# Editing a minibinder against a RelE/ParE family toxin

The target is a RelE/ParE family toxin from a type II toxin-antitoxin system of Bacillota, and the binder is a three-helix design of 68 residues. All structures and binding changes here are computed from predicted interfaces, not measured.

Target sequence: MRIHFSSTKIEKILTNERLINRNYNKEHAKRIKSRLTELQSARNLSEIPQTPPPRRHKLNGDYRDCWGIDYSRNFRIIIEPMGNFDISDLSTITEVKIVTLEDYH

Starting binder: NYIFSDFLDNVKNLQDFEKFIEKLRKNMEEALKKLPPEDRETYKKIYRRAKRMFRELFEEKMEEEEKQ

Structure prediction before any mutation:
């Protein structure tokens, strides 16, 4: 998919393997790189599995327009669909913005 | 269009690239063990596209180094 970033800080870190390795522990850095590779290589959001390891899931509340993609049991990447899409059909979502990475639970 | 091209910074030759691809394959197979059957074929397609992307980036890197 086409990937955008919510901030220049997140973009700088996540597009640079050395900065990923510096900002995250070894296990998280490995999984973040795998999730980013999958997001880039998927044609649309429907191709990202709803089961572990990525466990794609719809978010609520402040993130009600967003999806979570796990990179560990307690940590996820928050993405927001972009462009022209039909929310009832994930195969129409071909662009995403990475909003943040967060500890959740 | 590939935003993760620097993932190959430590890949200097074909042997390094083959090791990089083998690591990518092992990570994919680890994930496949956890996925239900209906998701496995789609995930393999993602992996094949990722492998092609990194091969294209590797070939571009080797061409740029030859021009120097």
């Amino acid at each position: 998919m086409r990937i955008h970033f919510s901030s220049t800080k997140i973009e700088k870190i996540l597009t640079n393997e050395r900065l990923i390795n510096r900002n995250y522990n070894k296990e998280h850095a490995k999984r973040i790189k795998s999730r980013l590779t999958e997001l880039q290589s998927a044609r649309n959001l429907s191709e990202i599995p709803q089961t572990p390891p990525p466990r794609r899931h719809k978010l609520n509340g402040d993130y009600r327009d967003c999806w979570g993609i796990d990179y560990s049991r307690n940590f996820r990447i928050i993405i927001e669909p972009m462009g022209n899409f039909d929310i009832s059909d994930l195969s129409t979502i071909t662009e995403v913005k990475i909003v943040t990475l967060e500890d959740y639970h | 269009n590939y935003i993760f091209s620097d993932f190959l910074d430590n890949v200097k030759n074909l042997q390094d690239f083959e090791k990089f691809i083998e690591k990518l394959r092992k990570n994919m197979e680890e994930a496949l063990k956890k996925l239900p059957p209906e998701d496995r074929e789609t995930y393999k397609k993602i992996y094949r596209r990722a492998k092609r992307m990194f091969r294209e980036l590797f070939e571009e890197k080797m061409e740029e180094e030859e021009k120097q």

In binder helix 1, Ile3 and Phe4 cover a patch formed by target Ile3, Phe5, Leu36 and Gln40, while Asp6 and Phe7 lie near target Glu17. The end of helix 2 and the following loop meet the target's proline-rich loop, from Pro49 to Pro53. Helix 3 follows the target from Thr37 to Glu47.

Each step edits the template, meaning the best design so far.

## 1. I46A and F54W

Both edits fall in binder helix 3, where Ile46 rests against target Glu38, Ala42 and Glu47, and Phe54 against target Thr37. Once they are made, binding is expected to decrease sharply relative to the template.

The variant cannot be placed reliably on the target. Alanine may leave a gap or tryptophan may crowd its neighbours, but the effects cannot be separated.

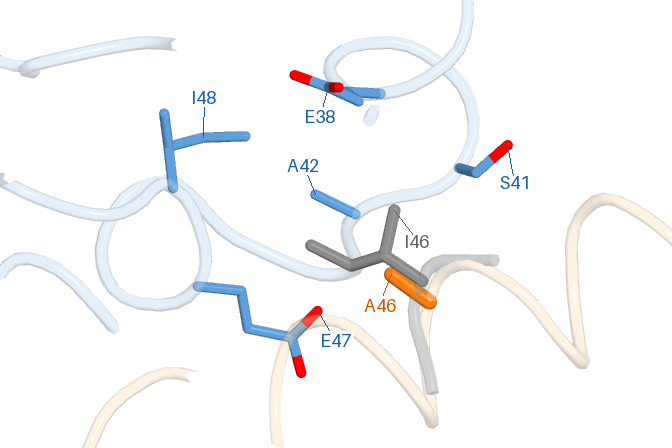
I46A overlaid on the template's pose, with the old side chain gray, the new one orange, and target Glu38, Ser41, Ala42, Glu47 and Ile48 blue. Dashes in these pictures mark polar contacts in a single prediction; the text follows the consensus of the predictions, so the two can differ.

## 2. F4L and D39L

Binder Phe4 contacts target Ile3, Leu36 and Gln40, while binder Asp39, early in helix 3, only grazes target Pro49 and Thr51. The prediction places this pair far below the template.

No dependable binding arrangement emerges. Either the smaller side chain at position 4 or the loss of a polar group beside the target loop could be responsible.

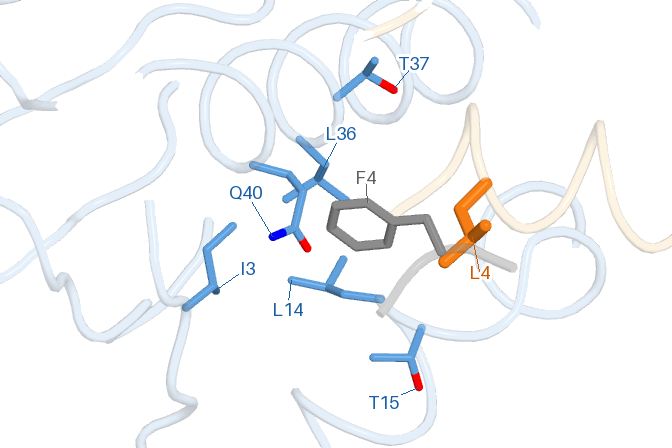
F4L overlaid on the template's pose, near target Ile3, Leu36, Thr37 and Gln40.

## 3. I46T

Binder Ile46, seated against target Glu38, Ala42 and Glu47, now changes alone. The predicted effect of I46T is a large impairment.

The binder's position becomes uncertain. Threonine keeps isoleucine's branched shape but is shorter and carries a hydroxyl, which is probably costly to bury here.

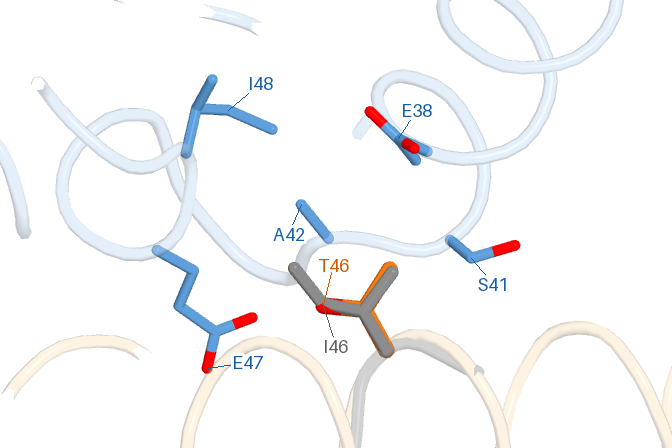
I46T overlaid on the template's pose, among target Glu38, Ser41, Ala42 and Glu47.

## 4. K34Q

Binder Lys34, at the end of helix 2, leans on target Pro53. With glutamine in its place, binding is expected to increase greatly, and K34Q joins the template.

Gln34 touches the same proline, so the contacts do not explain the gain. One possibility is that shedding a positive charge helps near a target rich in lysine and arginine.

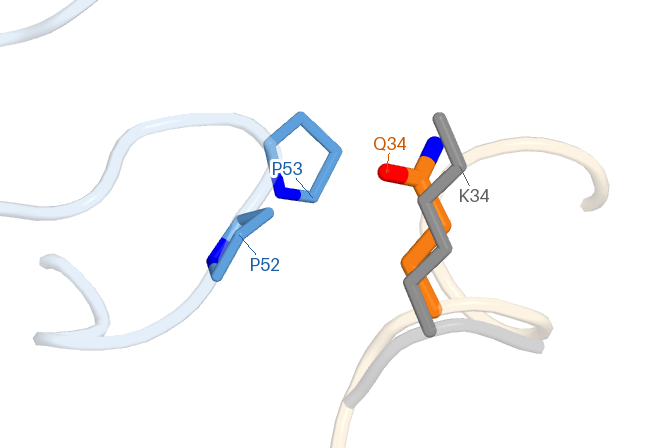
K34Q beside target Pro52 and Pro53.

## 5. L35F

Binder Leu35 lies in the loop after helix 2, touching target Pro49 and Pro53. Modelling puts L35F far below the template.

There is no trustworthy pose to inspect. Both side chains are hydrophobic, which suggests a problem of shape: the larger, rigid ring may not fit against the prolines.

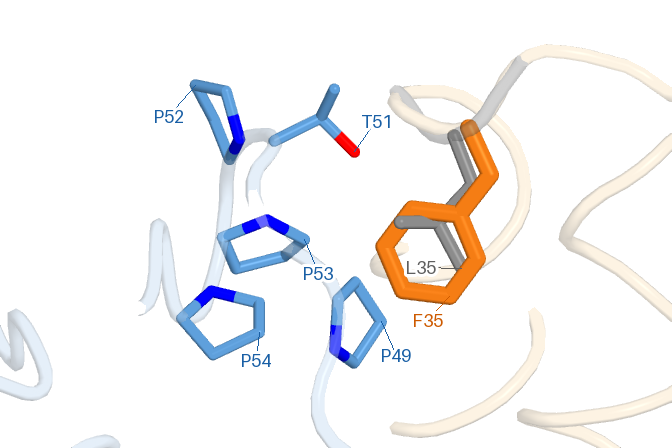
L35F overlaid on the template's pose, by target Pro49, Thr51, Pro52 and Pro53.

## 6. I3N

Binder Ile3 nestles against the target's own Ile3 and Phe5, both on a strand. For I3N, the forecast is a severe impairment.

Asn3 holds no lasting contact. Binder Phe4 also loses touch with target Thr37, and binder Arg49 with target Ser41. A polar amide is probably a poor partner for this hydrophobic patch.

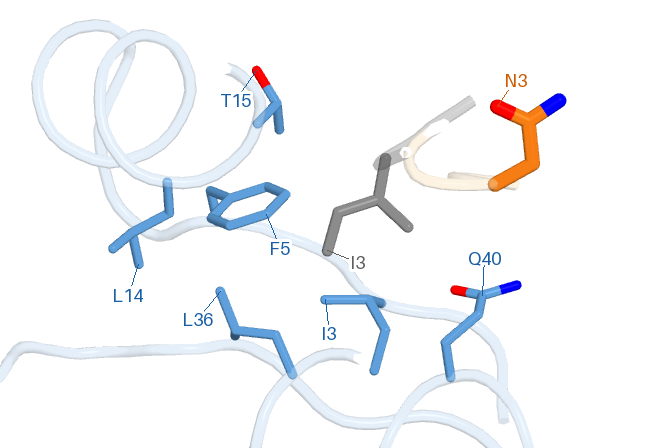
I3N with target Ile3, Phe5, Leu14 and Leu36.

## 7. D9S and M28E

Binder Asp9, in helix 1, forms a salt bridge with target Arg18, while Met28, in helix 2, has no consistent target partner. Once both are edited, binding is expected to increase, and the pair is carried forward.

Neither new residue keeps a target contact. Elsewhere, binder Asp6 gains a hydrogen bond to the backbone of target Glu17, binder Asn27 gains one to target Ser34, and binder Asp39 meets target Pro49. Binder Arg49 stops resting against target Ser41. The benefit may come indirectly from how the helices settle, and neither edit can be credited alone.

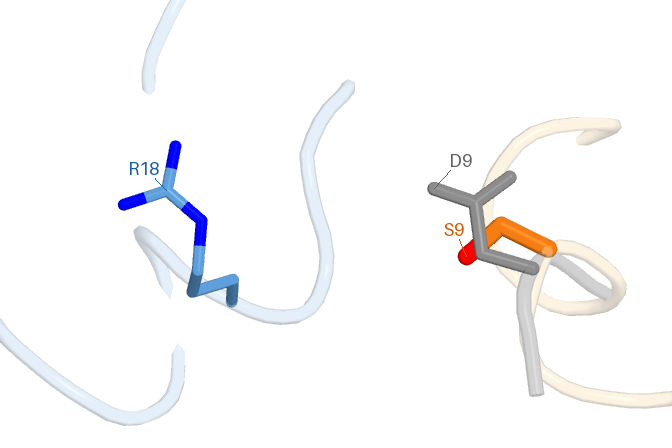
D9S and target Arg18.

## 8. Y2Q and Y43H

Binder Tyr2 only brushes target Gln40. Binder Tyr43, in helix 3, hydrogen-bonds to target Glu38 and lies against both it and Pro49. The computation ranks this pair far below the template.

The variant finds no reliable seat. Histidine may be too short to replace tyrosine's bond to Glu38, though losing the ring at position 2 could matter as much.

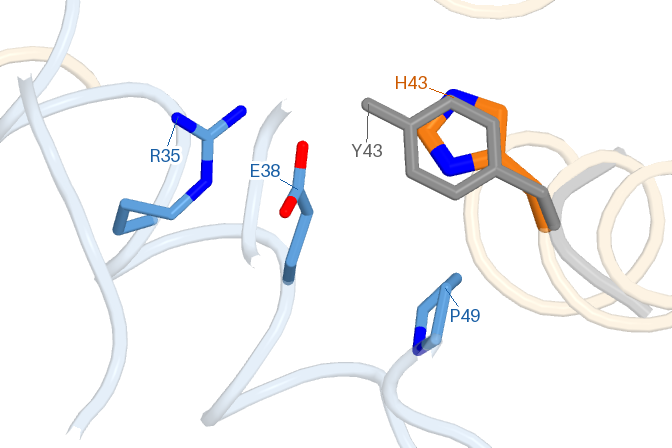
Y43H overlaid on the template's pose, with target Arg35, Glu38 and Pro49.

## 9. Y2K

Binder Tyr2, with its glancing contact to target Gln40, changes on its own. Y2K is predicted to be a major impairment.

Lys2 has no stable partner, and the binder sits differently. Tyrosine's light contact does not account for this. Its ring may help position helix 1, or the added positive charge may be unwelcome.

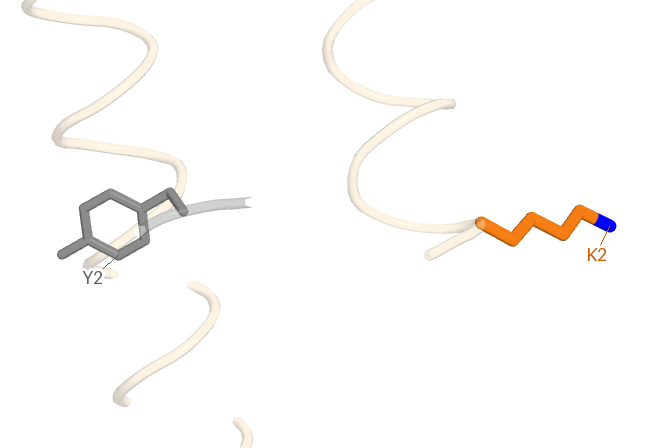
Y2K, with the earlier binder overlaid on the variant's pose and no target residue close enough to draw.

## 10. F4L and I46V

In the current template, binder Phe4 touches target Leu36 and Gln40, and binder Ile46 touches target Glu38, Ala42 and Glu47. With both edits, binding is expected to increase, and this variant becomes the template.

Leu4 meets target Thr37 and Gln40, while Val46 keeps isoleucine's partners and adds Ser41. Binder Phe7 reaches target Leu36, binder Met53 shifts from target Gln40 to Ser41, and binder Asn27 loses its bond to target Ser34. Smaller hydrophobic side chains may let the helices sit closer.

Valine is about the size of threonine, which points to polarity as the trouble in step 3. Likewise, D39L becomes the stronger suspect in step 2. Both inferences are tentative, because these edits come together on a changed template.

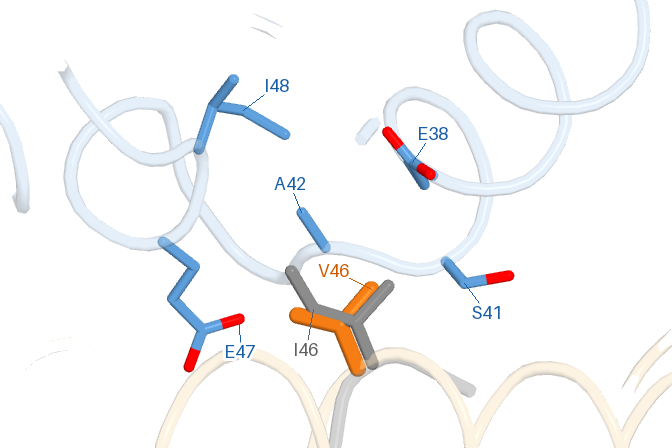
I46V among target Glu38, Ser41, Ala42 and Glu47.

## 11. N27D and F54Y

Binder Asn27, in helix 2, skims target Lys30 and Ser34, and binder Phe54 rests on target Thr37. The prediction for this pair is a probable wash, so the template stays.

Asp27 forms a salt bridge with Lys30, and Tyr54 adds a hydrogen bond to Thr37 while still lying against it. Binder Asp39 loses contact with target Pro49. The new polar bonds may only repay the cost of displacing water.

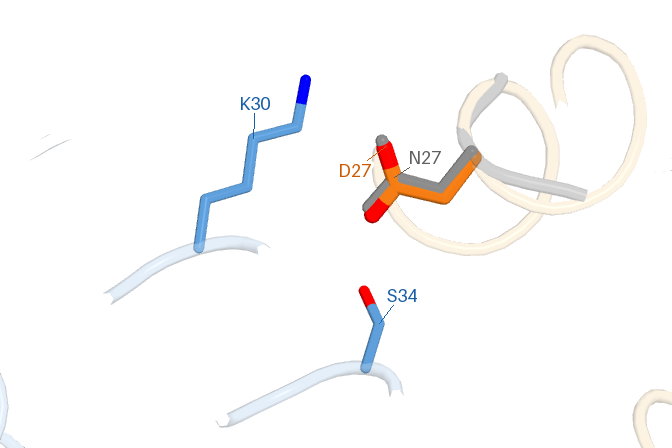
N27D with target Lys30 and Ser34.

## 12. I3T and F7Y

Binder Ile3 contacts target Ile3, Phe5 and Leu36, and binder Phe7 contacts target Glu17, Lys33 and Leu36. Once both are replaced, binding is expected to decrease steeply.

Thr3 makes no persistent contact, and Tyr7 keeps Glu17 and Lys33 but loses Leu36. Binder Tyr2 moves onto target Ile3 and Phe5 and, among other shifts, binder Asp6 loses its bond to the Glu17 backbone. As in step 6, a polar residue at position 3 seems unable to hold the patch, although F7Y may contribute.

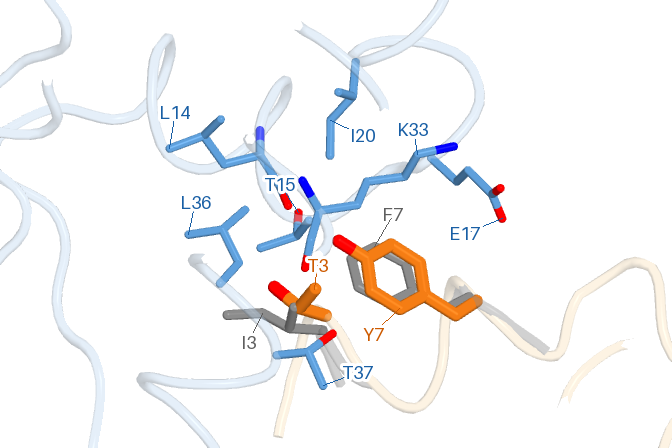
F7Y and I3T with target Leu14, Glu17, Ile20, Lys33 and Leu36.

## 13. N27V and A31D

In binder helix 2, Asn27 lies just within reach of target Lys30 and Ser34, and Ala31 sits against target Pro53. Modelling places the pair far below the template.

No convincing complex results. A carboxylate pressed against proline is a plausible cause, but valine also tends to weaken helices.

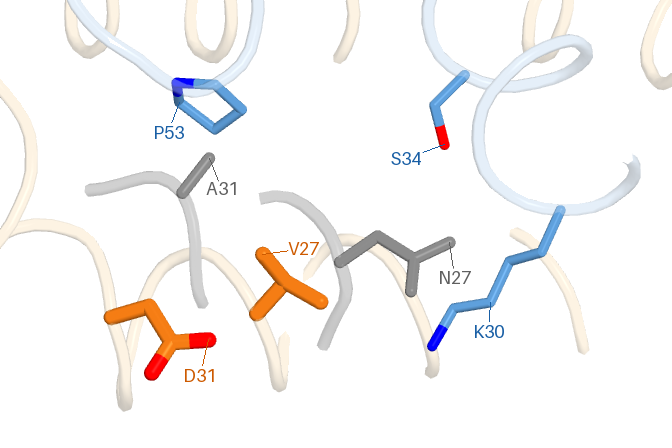
N27V and A31D overlaid on the template's pose, with target Lys30, Ser34 and Pro53.

## 14. D6G and F7L

Binder Asp6 touches target Thr15 and Asn16 and hydrogen-bonds to the Glu17 backbone. Binder Phe7 lies against target Glu17, Lys33 and Leu36. The computed verdict is little net change, and the template is kept.

Gly6 bonds to the Glu17 backbone through its own backbone, Leu7 retains only Lys33, and binder Asn10 gains a hydrogen bond to Glu17. These bonds may offset the lost side-chain contact.

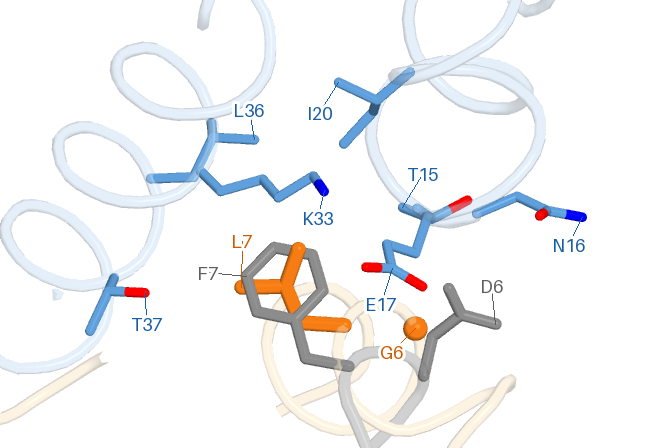
F7L and D6G with target Thr15, Asn16, Glu17, Lys33 and Leu36.

## 15. R49I

Binder Arg49, in helix 3, forms a salt bridge with target Glu47 and a hydrogen bond to the backbone of target Ser41. It also lies against target Arg43 despite their like charges. With isoleucine there, binding is expected to fall greatly.

The binder can no longer be placed with confidence. Isoleucine removes the repulsion but cannot supply either polar interaction, and those probably matter more.

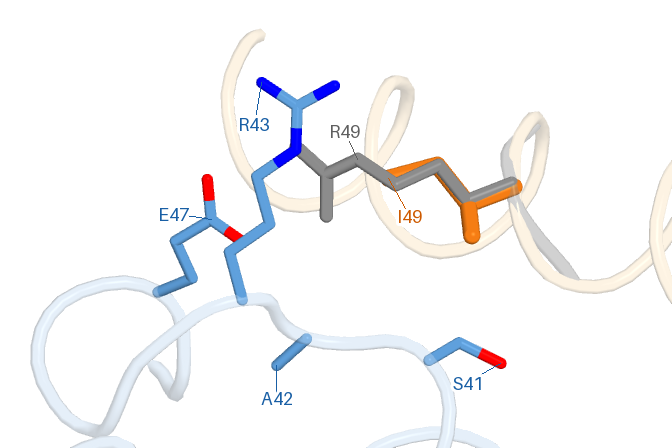
R49I overlaid on the template's pose, with target Ser41, Ala42, Arg43 and Glu47.

## 16. I3E and R49Q

Binder Ile3 covers target Ile3, Phe5 and Leu36, while binder Arg49 engages target Ser41, Arg43 and Glu47. The prediction sets this pair far below the template.

The pose is too uncertain to read. Glutamate brings charge to a hydrophobic patch, and glutamine cannot form the salt bridge. Steps 6 and 15 suggest that either could hurt.

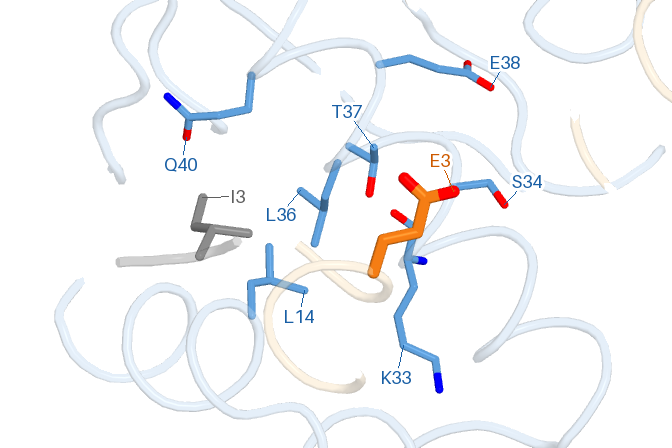
I3E overlaid on the template's pose, with target Leu14, Lys33, Leu36 and Gln40.

## The resulting design

The best design is the template from step 10, carrying F4L, D9S, M28E, K34Q and I46V. It is predicted to bind far better than the start, and its interface is modelled with confidence.

Final binder: NYILSDFLSNVKNLQDFEKFIEKLRKNEEEALKQLPPEDRETYKKVYRRAKRMFRELFEEKMEEEEKQ

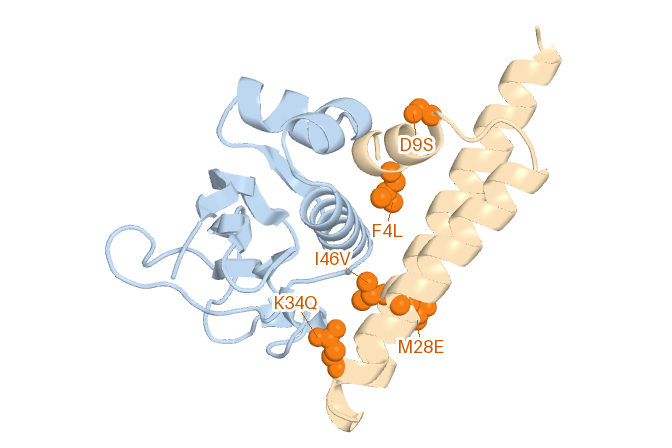
The final complex, with the target pale blue, the binder pale orange and the side chains that differ from the start as orange spheres.

## What this target wants

In binder helix 1, the predictions favor hydrophobic Ile3 against target Ile3, Phe5 and Leu36, with leucine fitting at position 4. They also favor keeping Tyr2, which in the final model hydrogen-bonds to target Glu11 and touches Thr15. Binder positions 6 and 7 look more forgiving, accepting glycine and leucine together.

At the target's proline-rich loop, the favored binder residues are small Ala31, neutral Gln34 and aliphatic Leu35, with Asp39 hydrogen-bonding to target Thr51. Binder Ser9 and Glu28 are favored as a pair, apparently indirectly.

In binder helix 3, the predictions favor a branched, nonpolar side chain at position 46 and arginine at 49 to reach target Ser41 and Glu47. Binder Tyr43 and Tyr47 hydrogen-bond to target Glu38, and Phe54 covers target Thr37.

The clearest things to avoid in the binder are polar residues at positions 3 and 46, lysine at 2 or 34, a bulky ring at 35 and the loss of Arg49. Adding polar bonds at positions 27 and 54 together brings no predicted gain.